User: The target is the N-terminal domain of maize glutathione S-transferase 1.

Target sequence: APMKLYGAVMSWNLTRCATALEEAGSDYEIVPINFATAEHKSPEHLVRNPFGQVPALQDGDLYLFESRAICKYAARKNKPEL

Starting minibinder: GPPPLELFFDSGGRPVAILYPSIPMTPENAEKIKRVLERAEREGRSPEETAADLARELGLSSPDQVRQIPLN

Folding the sequences together gives this model.
């Protein structure tokens, strides 16, 4: 299944993470978080990012938050098999 | 295999993020993670101390189950 990148469309931090996933060749989809309805503070999102911020990444059974950490995770996951 | 939790920290040693299992993550455990990271920032706790705090709060058998990852 594709990774899910949660965030606000058009934000710099989401774009930075998406670029890292693209460069890694990762299979991912963007899941918009609706700030107008306070979705970023919902119980569902607080388990993805305990500070109620974006972006957050879901990779199967794993969660990760913070854009720099997401970029590092994306880069390391695409290591070639030899 | 490697432990399931990873604690990311910046060049100043500040914890900034955690990679953690989505199942069975609960709102209570998410709040524990938040409090541990807030304490580390407030008290200037090291990545090693923060990993120990995470292990204790989340019920892990030892701090060795929290891998420390520098962001560089």
């Amino acid at each position: 299944a594709p990774m899910k990148l949660y965030g606000a469309v058009m934000s710099w931090n989401l774009t930075r993470c998406a670029t890292a996933l693209e460069e890694a060749g990762s299979d991912y989809e963007i899941v918009p978080i609706n700030f107008a309805t306070a979705e970023h503070k919902s119980p569902e999102h607080l388990v993805r990012n305990p500070f109620g911020q974006v972006p957050a990444l879901q990779d199967g059974d794993l969660y990760l938050f913070e854009s720099r950490a997401i970029c590092k995770y994306a880069a390391r996951k695409n290591k070639p098999e030899l | 295999g490697p432990p399931p939790l990873e604690l990311f920290f910046d060049s100043g040693g500040r914890p900034v993020a955690i990679l953690y299992p989505s199942i069975p993550m609960t709102p209570e455990n998410a709040e524990k993670i938040k409090r541990v990271l807030e304490r580390a920032e407030r008290e200037g706790r090291s990545p090693e101390e923060t990993a120990a705090d995470l292990a204790r709060e989340l019920g892990l058998s030892s701090p060795d189950q929290v891998r420390q990852i520098p962001l560089n």

Advisor: Every structure and binding effect here is computed, not measured.

User: Judge the I18V+Y20T+S22G mutant: does binding to the target drop?

Advisor: No, predicted binding climbs, making this the running best. Binder Y20 lies against target V47, Y63 and F65, and binder S22 hydrogen-bonds to target D61. Their smaller replacements give that up, while V18 stays marginal. Binder P21, M25 and I33 now reach target L62, Y63 and F65, respectively, so the binder may settle differently, though no single mutation can take the credit.

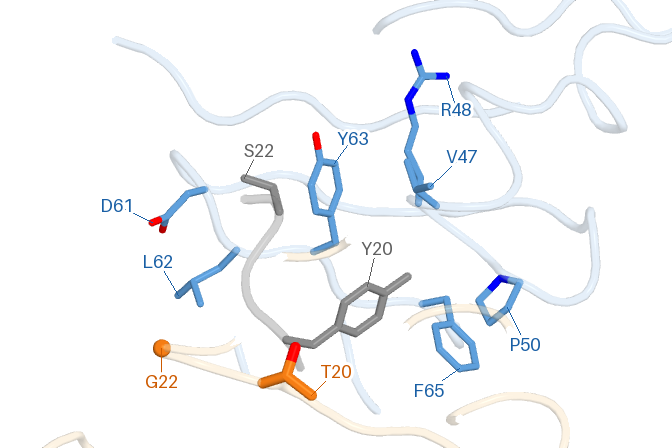
Y20T and S22G near target V47, D61, L62 and Y63, with old side chains gray, new ones orange and target residues blue. Dashes in these pictures mark polar contacts in a single prediction; a bond that most other predictions lack is treated as absent in the text.

User: Would ordering P27L+E41K give me a better binder than I have now?

Advisor: No, an equivalent one is predicted, so the running best stays. Binder L27 adds target L46 to proline's contact with target V47, but binder L19 and I33 each lose a contact. Neither side chain at binder position 41 steadily engages the target.

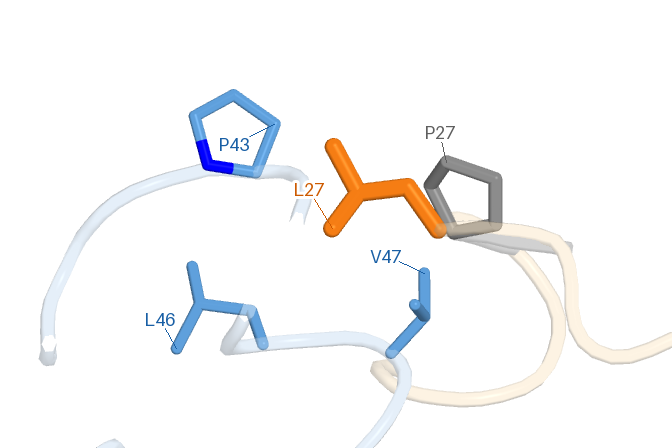
P27L beside target P43, L46 and V47.

User: How does L19F+K34L affect recognition of the target?

Advisor: Modelled recognition suffers badly. Binder F19 keeps leucine's partners, target L62, L64 and Y73, and adds Y63, while binder L34 meets target P50 and F51 as lysine does. Binder P21, I33 and E38 lose contacts, so the ring may shift the fit, though K34L could contribute.

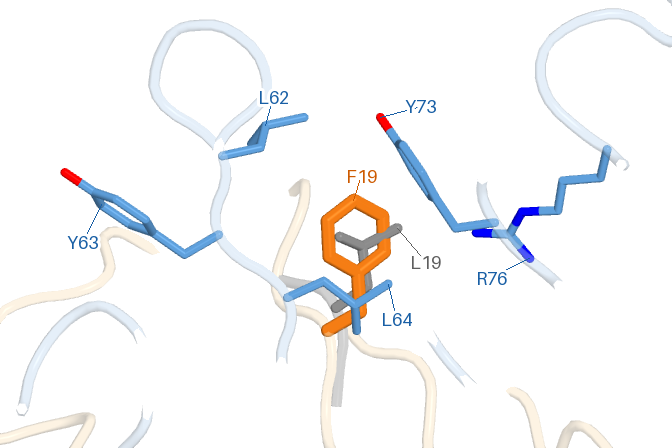
L19F among target L62, Y63, L64 and Y73.

User: Tell me what A17M+T26Y+I33Y does to affinity.

Advisor: It lowers predicted affinity sharply. In the running best, binder A17 and I33 rest against target F65, and binder T26 grazes target V47. The mutant has no reliable bound arrangement, so crowding by the larger side chains is only an inference.

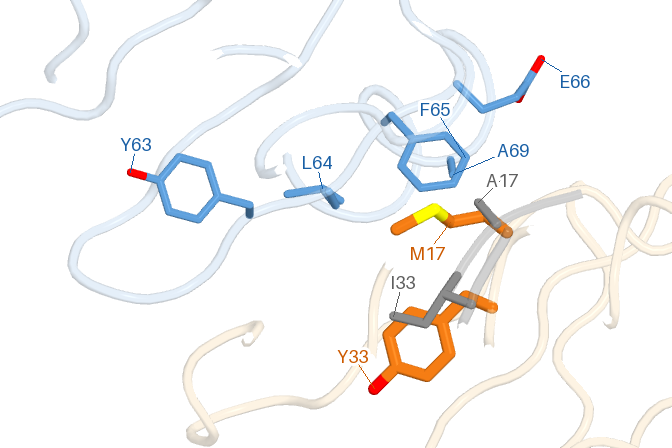
A17M and I33Y near target L64, F65 and E66.

User: Does P21R+P27L favour binding or disfavour it?

Advisor: It favours predicted binding and becomes the running best. Binder L27 extends from target V47 to P43 and L46, a nonpolar helical patch suited to leucine. Binder R21 loses proline's contact with target L62 and sits near the like charge of target R76. However, binder T20 and G22 gain backbone hydrogen bonds with target Y63 and D61, suggesting that replacing proline lets the strands pair.

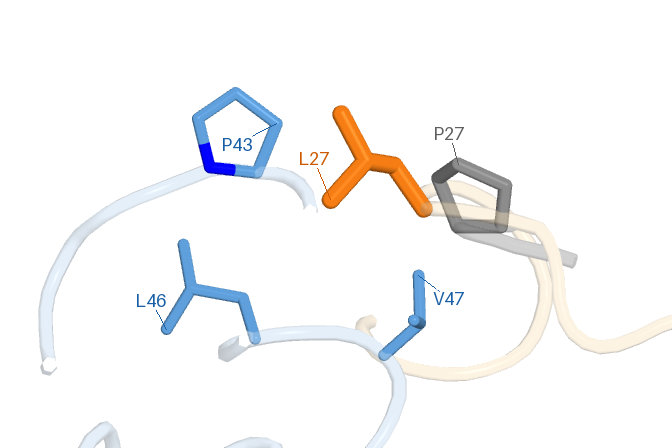
P27L with target P43, L46 and V47.

User: Judge A17M+L71E+N72Y: does binding drop?

Advisor: Yes, predicted binding drops steeply, and no dependable pose emerges. Beforehand, binder A17 touches target F65 and E66, binder L71 lies along target R68, A69 and K72, and binder N72 only brushes that lysine. Bulk at position 17 or loss of the nonpolar leucine could be responsible.

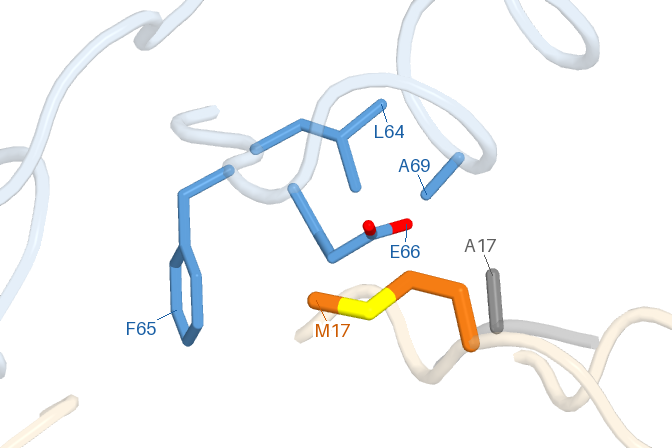
A17M near target F65 and E66, with the old binder laid onto the new pose.

User: Would ordering V16Q give me a better binder?

Advisor: No, an equivalent one is expected, and valine stays. Binder Q16 keeps valine's contacts with target E66 and R68 and adds a hydrogen bond to the arginine. Contacts lost at binder M25, A30 and L71 may offset it.

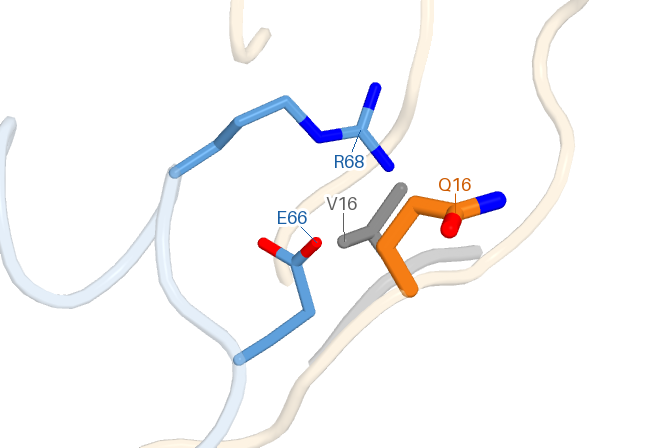
V16Q beside target E66 and R68.

User: Help me understand the effect of R21H+I69W on recognition.

Advisor: Predicted recognition suffers. Binder H21 trades the charge clash with target R76 for contact with target L62 and a hydrogen bond to target D61. Binder W69 reaches beyond isoleucine's partner, target K72, to R76 and L82. Yet binder G22 and P70 lose their backbone hydrogen bonds, which may matter more than the added surface.

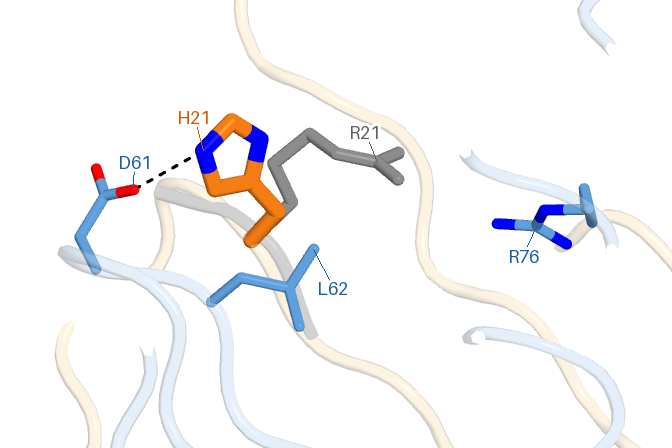
R21H near target D61, L62 and R76.

User: Tell me what L19W+L71Y does to affinity.

Advisor: It lowers computed affinity greatly. Binder W19 adds target R76 to leucine's contacts, and binder Y71 leaves target K72 while hydrogen-bonding to target E66 and A69. Meanwhile, binder E6 loses its salt bridge with target R76, and binder F8 leaves target L64. The large rings may displace their neighbours.

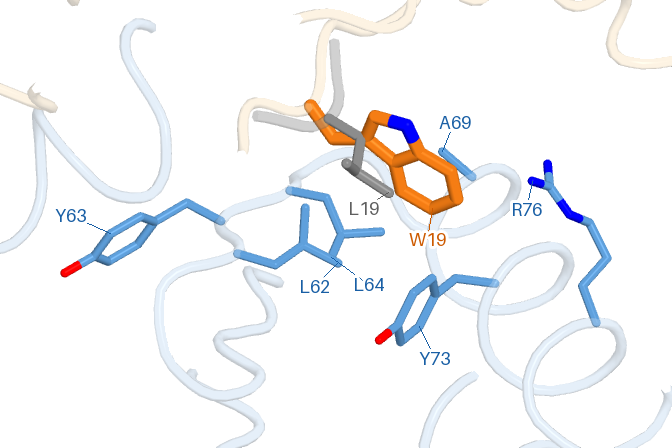
L19W among target L62, L64, Y73 and R76.

User: Does I69V favour binding or disfavour it?

Advisor: It favours it slightly in the prediction and joins the running best. Both side chains touch target K72. Binder R67 gains a hydrogen bond to the backbone of target L82, while binder A17 and M25 each shed a contact, so the small gain has no clear explanation.

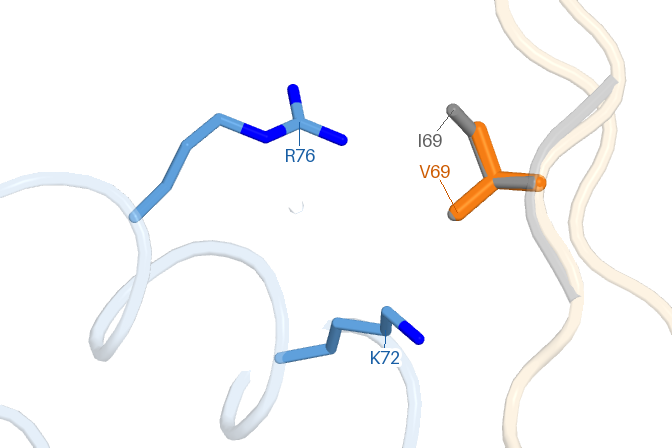
I69V beside target K72 and R76.

User: Judge A17R+V69E+L71Q: does binding drop?

Advisor: Yes, modelled binding drops heavily, with no trustworthy placement of the binder. Binder A17 had met target F65, and binder V69 and L71 the target helix around K72. Charged or polar replacements may suit those snug contacts poorly, even with glutamate introduced near a lysine.

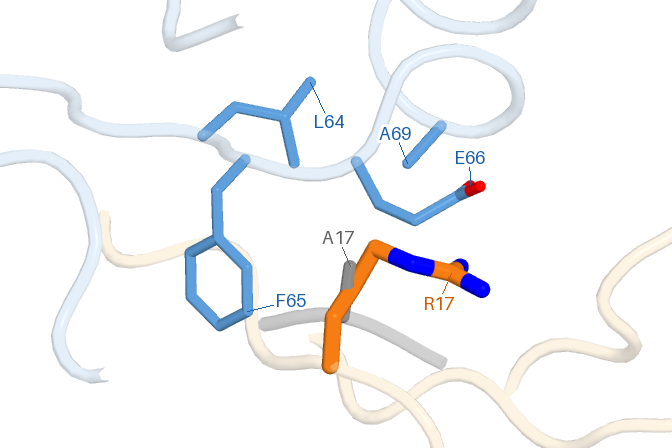
A17R near target L64, F65, E66 and A69.

User: Would ordering L19W+A30M+K34A give me a better binder?

Advisor: No, a far worse one is predicted. Binder W19 swaps target L62 for A69 and R76, binder M30 adds target V47, and binder A34 retains target P50 and F51. As in the other tryptophan-19 mutant, binder F8 leaves target L64 and binder V16 leaves target E66, which points towards the shared ring.

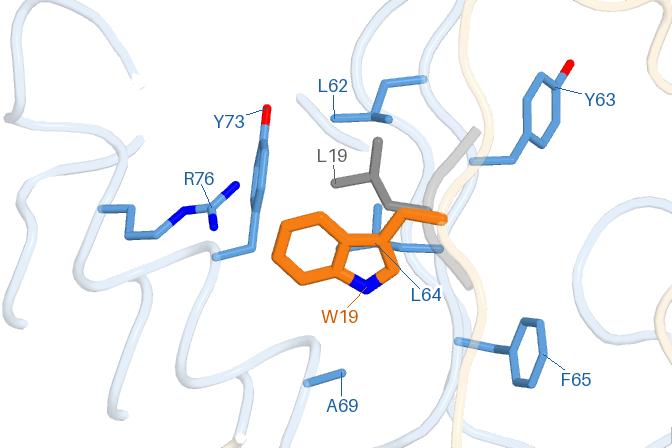
L19W among target L64, A69, Y73 and R76.

User: I wonder how V18F affects recognition.

Advisor: Predicted recognition looks essentially the same, so valine stays. Binder V18 only skims the target strand, whereas binder F18 settles against target F65. Binder L27 loses target P43 and V47, perhaps cancelling the gain.

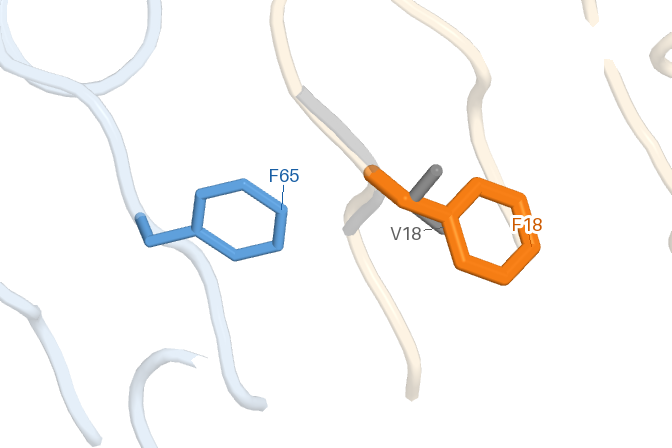
V18F beside target F65.

User: Tell me what A17Y+P70Q does to affinity.

Advisor: It lowers expected affinity severely, leaving no credible pose. Binder A17 had touched target F65, and the backbone of binder P70 had hydrogen-bonded to target K72. Methionine, arginine and tyrosine at position 17 all accompany this collapse, suggesting little room there, although none is tested alone.

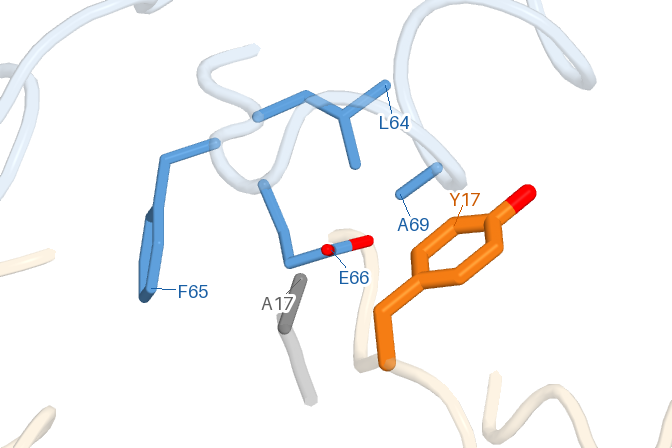
A17Y near target L64, F65, E66 and A69.

User: Does F8T+L19F+T20L favour binding or disfavour it?

Advisor: It strongly disfavours predicted binding. Binder positions 8 and 19 both lose target L64, and the backbone hydrogen bonds to target Y63 and D61 disappear. Nonpolar packing and strand pairing probably suffer together.

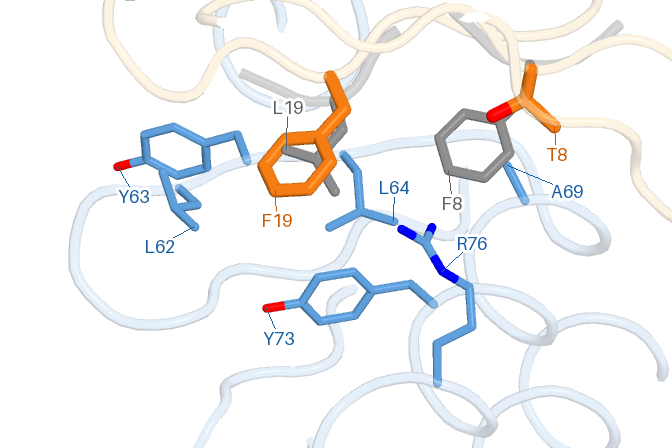
L19F and F8T near target L62, L64, A69 and Y73.

User: Judge R21P: does binding drop?

Advisor: Yes, predicted binding drops. Binder P21 regains target L62 and removes the repulsion near target R76, but binder T20 and G22 lose their backbone hydrogen bonds. This isolates position 21 and supports the inference that proline's constrained backbone hinders strand pairing.

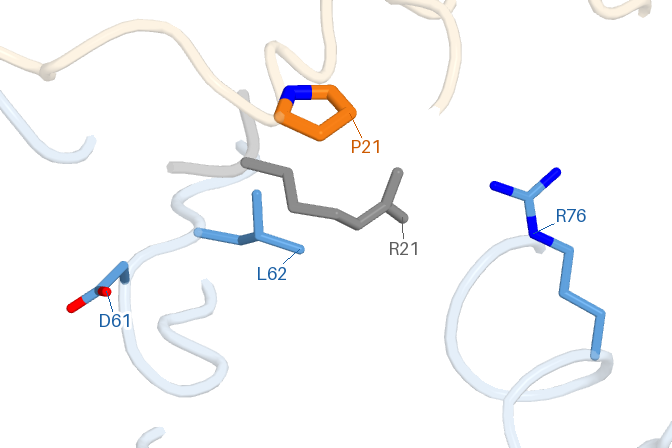
R21P near target D61, L62 and R76.

User: Would ordering R67L give me a better binder?

Advisor: No, the prediction is an equivalent binder, so arginine stays. Binder R67 hydrogen-bonds to the backbone of target E81 and L82 but lies near positive target R76. Leucine removes both the bonds and the repulsion, which may balance out.

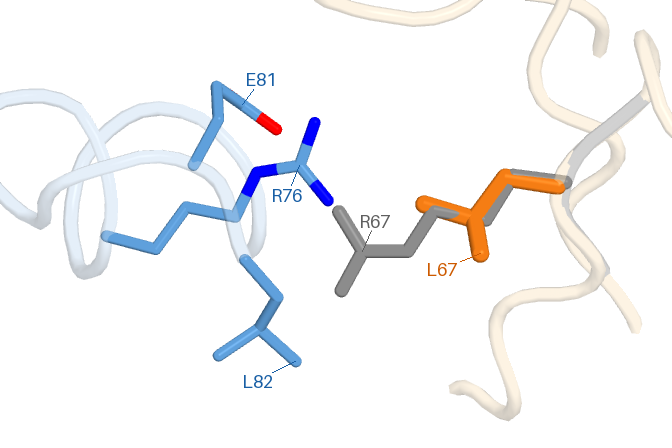
R67L near target R76, E81 and L82.

User: Which design is best overall?

Advisor: The one carrying I18V+Y20T+P21R+S22G+P27L+I69V. It is predicted to bind far better than the start, with a confidently modelled interface.

Its sequence: GPPPLELFFDSGGRPVAVLTRGIPMTLENAEKIKRVLERAEREGRSPEETAADLARELGLSSPDQVRQVPLN

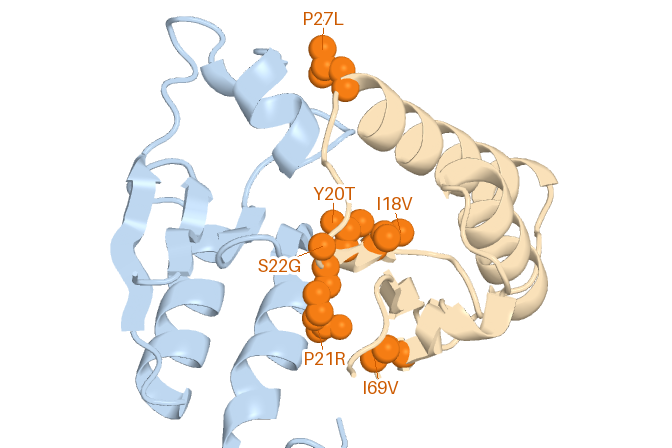
The whole final complex, with the target pale blue, the binder pale orange and side chains that differ from the start as orange spheres.

User: What does this target want from a binder?

Advisor: The predictions favour backbone pairing of binder T20 and G22 with target Y63 and D61, with arginine preferred over proline between them. Alongside, they favour small alanine at binder position 17 against target F65, leucine at 19 against target L62, L64 and Y73, and phenylalanine at 8 against target L64 and A69.

Around that centre, binder L27 covers target P43, L46 and V47, and the rest of its helix covers target P50 and F51. Binder E6 pairs with target R76, and aliphatic binder V69 and L71 lie against target K72. Binder positions 16, 18 and 67 tolerate the alternatives tried.

The predictions argue against proline at 21, aromatic rings at 19 and bulky residues at 17, though the last two warnings rest on combined mutations. Extra contacts tend not to help when they cost existing packing or backbone hydrogen bonds.